Shaping a minibinder against Trypanosoma proteasome assembly chaperone 3

A binder at this site has to cover aromatic and aliphatic side chains spread across several beta strands while accommodating the polar and charged groups among and around them. The target was proteasome assembly chaperone 3 from Trypanosoma, and the binder was a helical protein of 84 residues. All structures and binding effects described here were computed, and only experiments could confirm them.

Target sequence: MEGPPPVCFRQCSFTYGAEPSTLHISQQCFSDYVWILVTEDDTCVPGVVLRFDPHDAGPCVGCESLNNLPSLPCEYLLGVRDHALTNILSSAIAHAIQSVGEQRPLLLCVSAAKTAKRLQTTEERMSFVRMVREKVVALAKGETC

Starting binder sequence: SSAELMEKYSYPRVLIKILQAYRKALRQGGKPESVQIEVEGKILTVPMALARRVFEEPDEEGPLRMLIRLANRLINLIEAVLRQ

The predicted pose of the binder on its target:
Amino acid sequence: MEGPPPVCFRQCSFTYGAEPSTLHISQQCFSDYVWILVTEDDTCVPGVVLRFDPHDAGPCVGCESLNNLPSLPCEYLLGVRDHALTNILSSAIAHAIQSVGEQRPLLLCVSAAKTAKRLQTTEERMSFVRMVREKVVALAKGETC
Amino acid sequence: SSAELMEKYSYPRVLIKILQAYRKALRQGGKPESVQIEVEGKILTVPMALARRVFEEPDEEGPLRMLIRLANRLINLIEAVLRQ
Repeated sequence: MEGPPPVCFRQCSFTYGAEPSTLHISQQCFSDYVWILVTEDDTCVPGVVLRFDPHDAGPCVGCESLNNLPSLPCEYLLGVRDHALTNILSSAIAHAIQSVGEQRPLLLCVSAAKTAKRLQTTEERMSFVRMVREKVVALAKGETC
Repeated sequence: SSAELMEKYSYPRVLIKILQAYRKALRQGGKPESVQIEVEGKILTVPMALARRVFEEPDEEGPLRMLIRLANRLINLIEAVLRQ
């Protein structure tokens, strides 16, 4: 029943927009993977599940090079995904993890469809993406969110 | 510690194997009751009903457990498969 705990577990919660809903980000670090979940408070499913492996990238993905955003190779493991915001968000999270020097591959679950439906303008969508990226960076550094 | 790292590194890998098998079963159009995965030389069974409930069926009826609920559901699935 009980598995061993993750080596490192961090989480934060925040509200976005005028709606009384909460987003949650958790980060679990294992010897071979970083596992990140982004979910909404009324959702219990993983949504879109992606694997990013920086070591599968070609030479132009020098990890933390800004010129290599969002070309990181990824594998879709679950979900129906043709939504631009989900793609942008996932890439931003992967880049955020690389920007702090993380070399392990990333397993990423993104379940933010309700929030995505509420975002009406490009400015709202990009503000949301920037906030999630900032939270991921803070968690990766062990900072309070 | 190194021992804790070695014990923990399998959870994401096991979940990836479960997801790959689950996705493959969905693409093939059959409705098997279970799929098989291999973990460290052992063949383990993933019940499709349990996987579907965890991956695709939101719990909208009970009190919401905040951030940890999704992680707990995914970990509980992984551990149920590994306990075989």

The binder met the target mainly through its second and fourth helices. Each step introduced one or two mutations into the incumbent, meaning the best design so far, and the result was compared with that incumbent.

The first step changed L to V at position 67, in the fourth helix, where leucine lay against the target's Q11, H24, I25 and S26. The modelled interaction got stronger, and this variant became the incumbent. Valine sat against target H24, S26 and L37, while the binder's I68 reached Q11. The shorter side chain may have let the helix settle more comfortably on the strands.

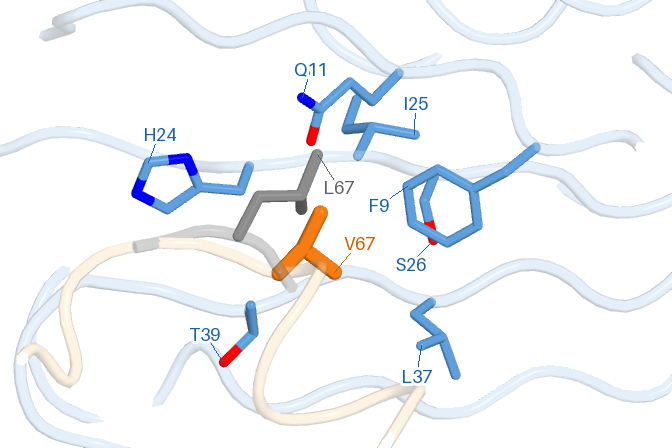
L to V at position 67, with the old side chain gray, the new one orange, and target residues including Q11, H24, S26 and L37 blue. Here and below, any dashes link polar atoms that lie close in one sampled model; the text follows the consensus of the predictions, so the two can differ.

Next came Q to R at position 20, in the second helix, where glutamine only grazed target R51, E75 and L77. The score hardly moved, so the incumbent stayed. Arginine formed a salt bridge with E75 but also approached the positive R51, and attraction and repulsion may have cancelled.

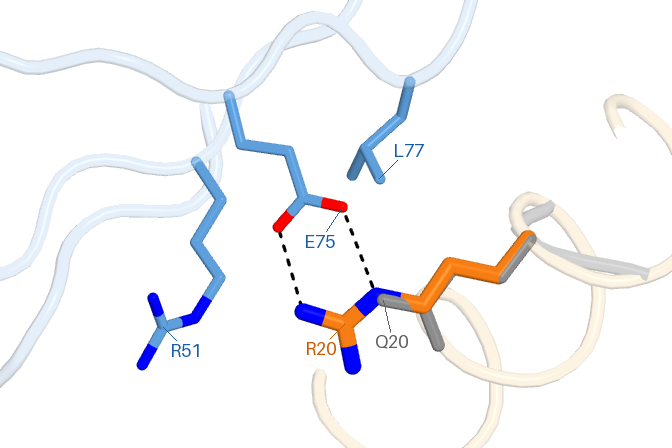
Q to R at position 20, beside target R51, E75 and L77.

Step three changed P to W at position 12, near the start of the second helix, where proline nestled among target F30, Y33, W35 and L107. The variant was far inferior by the score. Tryptophan retained only F30 and Y33, and the binder's S10, Y11 and I16 also lost contacts. Proline's compact ring and constrained backbone probably helped seat this end of the helix.

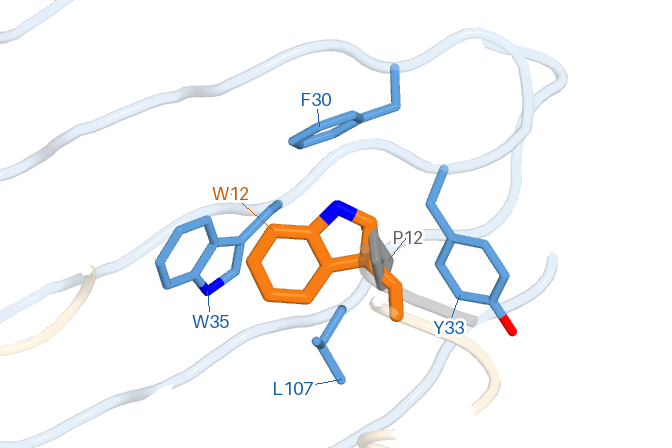
P to W at position 12, with target F30, Y33, W35 and L107.

Step four paired Y to V at position 11 with L to W at position 15. These second-helix residues had rested on target F30 and W35, respectively. The modelled interaction got much weaker. Valine still met F30, and tryptophan reached target W35, V49, L107 and C109, but the binder's S10 and P12 lost contacts. Crowding by tryptophan and loss of the tyrosine ring were both plausible causes.

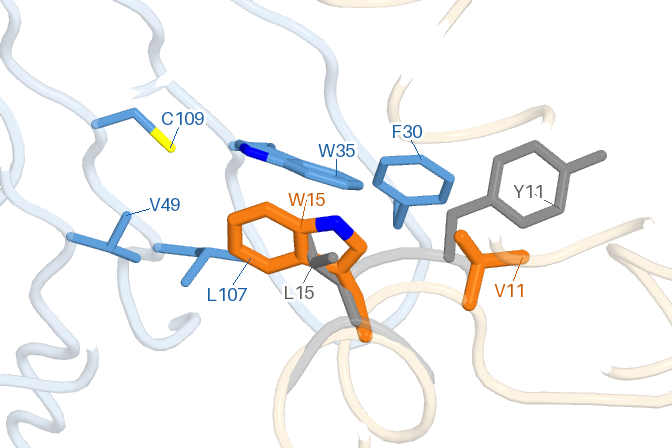
Y to V at position 11 and L to W at position 15, with target F30, W35, V49, L107 and C109.

Step five combined P to W at position 12, facing the target's aromatic cluster, with P to T at position 58, a loop residue touching target V45. By the score, this pair was greatly inferior. The binder could not be placed reliably, so no new contacts could be read. The tryptophan had already been costly alone, leaving the threonine's effect unknown.

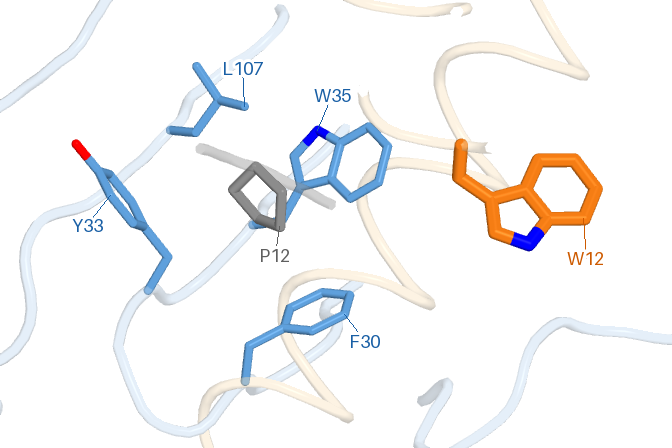
P to W at position 12, overlaid on the earlier design's pose beside target F30, Y33, W35 and L107.

In step six, Q to R at position 20 accompanied A to H at position 71. The glutamine had skirted target R51, E75 and L77, and the alanine, in the fourth helix, had scarcely reached target L37. The pair proved superior by the score, and both mutations were carried forward. Histidine lay against target F9 and hydrogen bonded to target Q28, while arginine again paired with E75 near R51. The binder's I78 gained target W35, although its P12 left W35 and L107. Since the arginine alone had been neutral, the gain probably came from histidine filling unused space with a ring able to hydrogen bond.

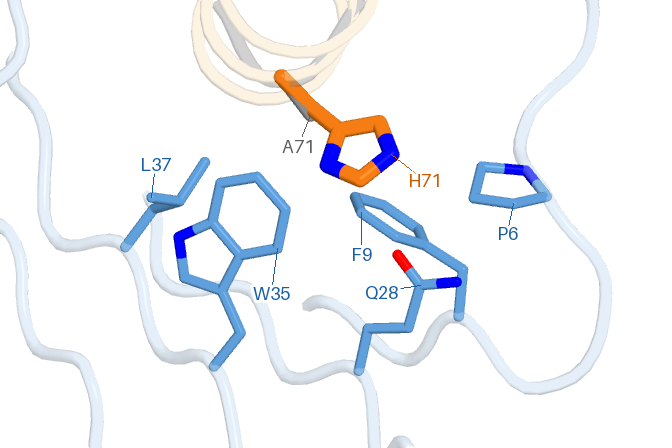
A to H at position 71, with target F9, Q28, W35 and L37.

Step seven changed L to E at position 15 and F to N at position 55. Leucine had touched target W35, and phenylalanine, from the third helix, target L78. The modelled interaction became far weaker, and no dependable binding arrangement emerged. Putting charged or polar groups against hydrophobic surface was the likely problem, though the two effects could not be separated.

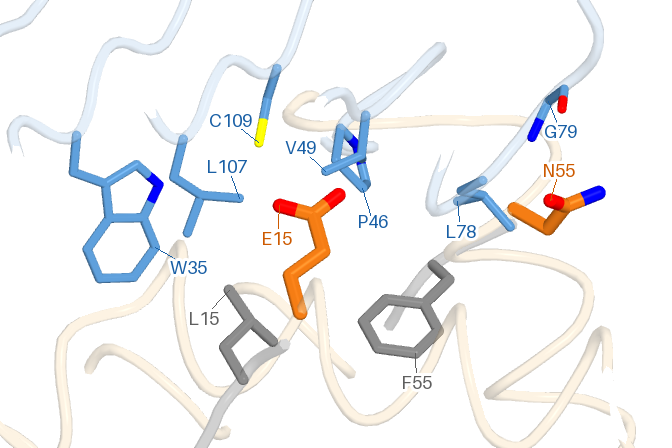
L to E at position 15 and F to N at position 55, overlaid on the earlier design's pose near target W35, V49, L78 and L107.

Step eight changed M to P at position 66, at the start of the fourth helix, where methionine leaned on target D41. This strengthened the modelled interaction, and the proline joined the incumbent. It rested on target H24, while the binder's V67 traded target L37 for I25 and its E61 came near the similarly charged target D42. Proline is often well tolerated in a helix's first turn, and it may have steadied this one.

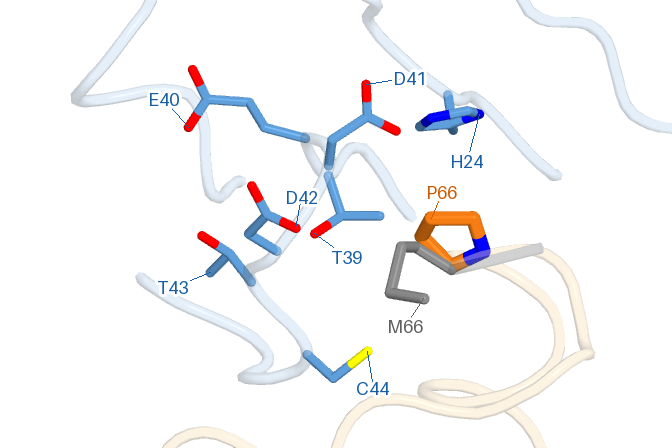
M to P at position 66, with target H24, D41, D42 and C44.

Step nine changed R to M at position 23, in the second helix. Arginine had made a salt bridge with target E75 and a hydrogen bond to the backbone of target Y76. The variant was level by the score and was not kept. Methionine lay against target L78 instead, so hydrophobic contact may have made up for the lost polar bonds.

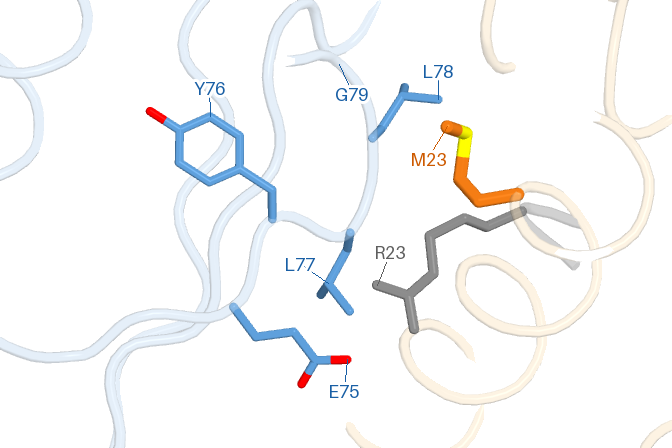
R to M at position 23, with target E75, Y76, L77 and L78.

Step ten changed V to W at position 54, a third-helix residue that brushed target V45 and P46. The modelled interaction got weaker. Despite its size, tryptophan made only glancing contact with P46. Other contacts shifted around the binder's Y11, P66 and V67, but they did not clearly explain the decline.

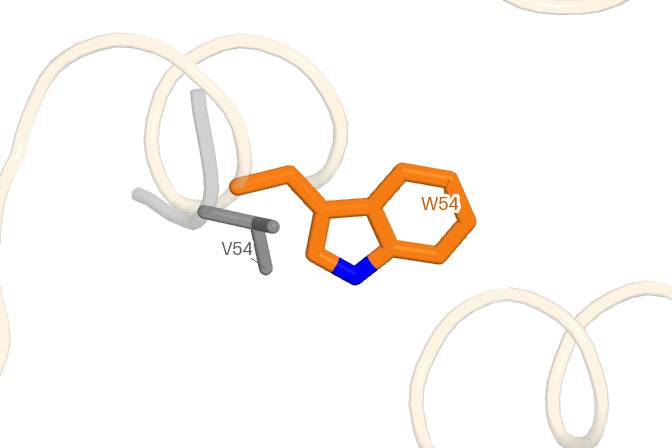
V to W at position 54, with no target residue near enough to draw.

Step eleven changed R to E at position 65, in the loop before the fourth helix, where arginine just reached target Q11. The modelled interaction was essentially unchanged, and the incumbent stood. Glutamate only skimmed target Q11 and H24, suggesting a position too peripheral for its charge to matter much.

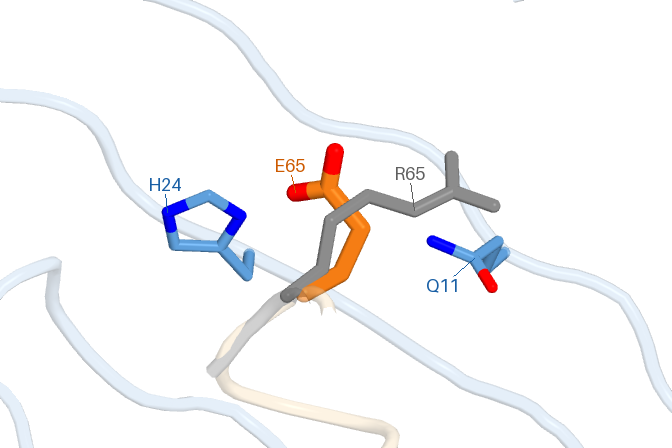
R to E at position 65, with target Q11 and H24.

Step twelve combined P to V at position 12 with R to L at position 69. Proline had touched target F30 and Y33, and the fourth-helix arginine target C44. The result was inferior by the score. Leucine kept C44, and valine added target W35 and L107, but the binder's I16 lost L107 and its L19 lost target V49. Removing proline may again have disturbed the second helix, although the leucine could also have contributed.

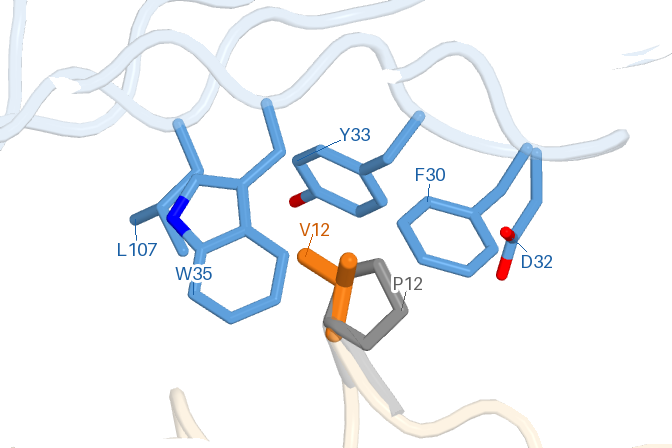
P to V at position 12, with target F30, Y33, W35 and L107.

Step thirteen changed L to R at position 19, where the second helix covered target V49, L77 and L78. A much weaker modelled interaction resulted. Arginine stayed against L77 and L78 and hydrogen bonded to the L77 backbone, but the binder's Y22 and F55 came off L78, and its R23 lost the salt bridge to target E75. A charge in this hydrophobic patch apparently cost more than a hydrogen bond could repay.

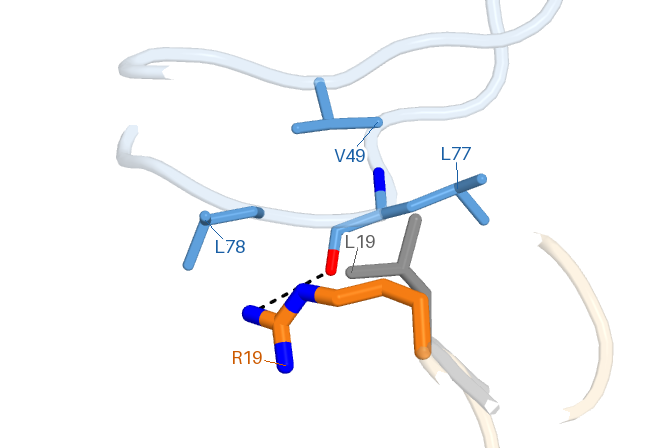
L to R at position 19, with target V49, L77 and L78.

Step fourteen made two fourth-helix mutations, R to Y at position 73 and I to T at position 78. Arginine had hydrogen bonded to the backbone of target C44, and isoleucine had touched target W35. The score rated the pair inferior. Tyrosine rested on C44 without the hydrogen bond, and threonine made no lasting contact. Either loss could have been responsible.

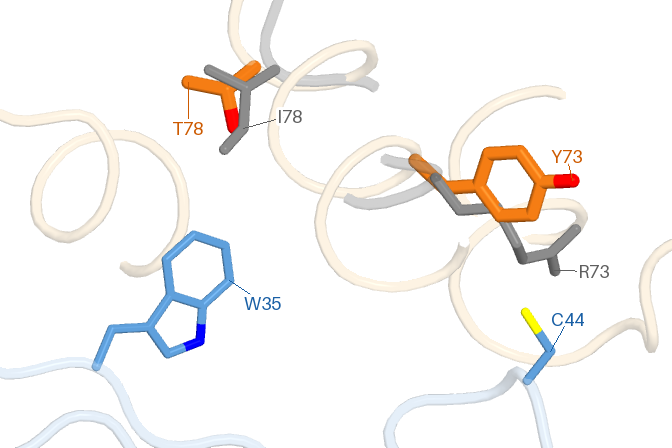
R to Y at position 73 and I to T at position 78, with target W35 and C44.

Step fifteen paired E to Y at position 7 with P to E at position 12. The first-helix glutamate had grazed target P4, while proline lay on target F30 and Y33. The modelled interaction weakened sharply. Tyrosine merely brushed target E2. The new glutamate kept F30 and Y33 but approached the negative target D32, and the binder's I16 and L19 lost hydrophobic contacts. Repulsion and the missing proline were plausible causes, though neither mutation was tested alone.

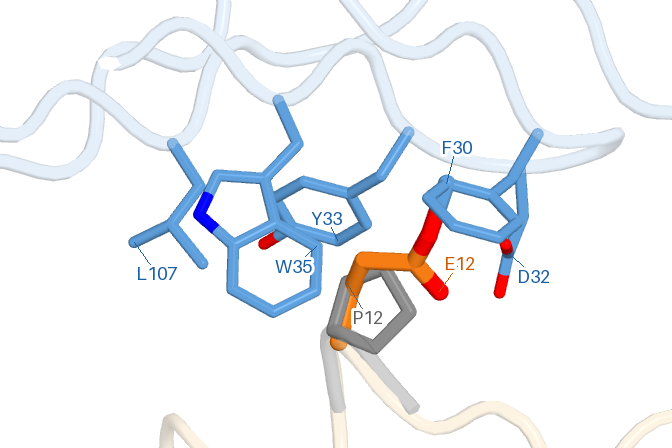
P to E at position 12, with target F30, D32, Y33, W35 and L107.

Step sixteen combined Q to A at position 28 with R to S at position 65. This second-helix glutamine had no stable target contact, and the arginine lightly touched target Q11. The variant was comparable by the score and was not adopted. Alanine remained unengaged and serine only grazed Q11, consistent with minor roles for both positions.

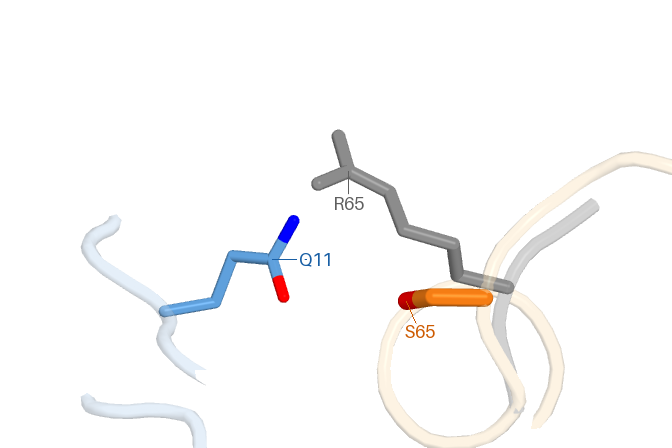
R to S at position 65, beside target Q11.

Step seventeen changed E to I at position 7, where glutamate had made faint contact with target P4. The modelled interaction stayed about as strong, leaving the incumbent in place. Isoleucine found no steady partner, probably because this position lay outside the main interface.

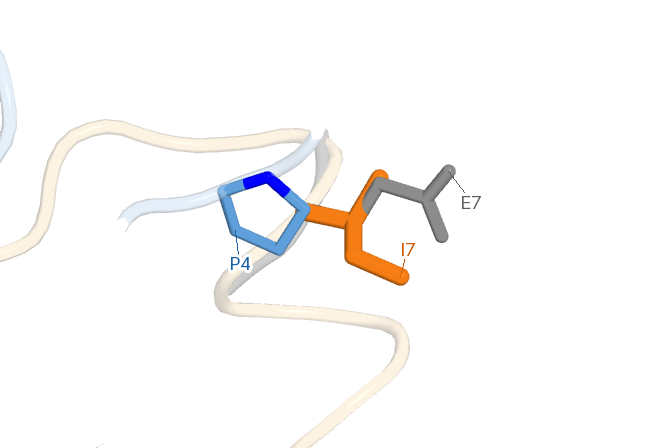
E to I at position 7, beside target P4.

The best design overall was the incumbent from step eight. It carried Q to R at position 20, M to P at position 66, L to V at position 67 and A to H at position 71. It was far superior to the start by the score, and its interface was predicted with confidence.

Final binder sequence: SSAELMEKYSYPRVLIKILRAYRKALRQGGKPESVQIEVEGKILTVPMALARRVFEEPDEEGPLRPVIRLHNRLINLIEAVLRQ

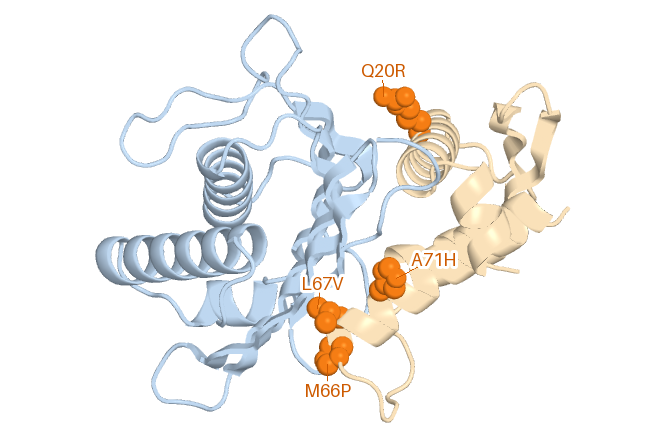
The whole final complex, with the target pale blue, the binder pale orange and the side chains that differ from the start as orange spheres.

Along the binder's second helix, the predictions favored proline at position 12 against target F30 and Y33, followed by aliphatic side chains at 15, 16 and 19 over target W35, L107, V49 and L77. The binder's aromatic Y22 and F55 covered target L78. Arginines at 13, 20 and 23 paired with target D32 or E75, although glutamine at 20 and methionine at 23 served about equally well.

Along the fourth helix, they favored proline at 66, a compact valine at 67, and histidine at 71 to reach target F9 and Q28. The best design also retained leucine at 70 against target L37, V45 and P46, arginine at 73 bonded to the target's C44 backbone, and aliphatic side chains at 74, 75 and 78 around target W35.

The predictions argued against replacing the binder's P12, placing a charge at 19 or putting tryptophan at 54. Paired mutations also cautioned, less directly, against bulk or charge at 15 and polar side chains at 55 or 78. Positions 7 and 65 tolerated some change, but within the hydrophobic patches, a new contact was no guarantee of a stronger modelled interaction.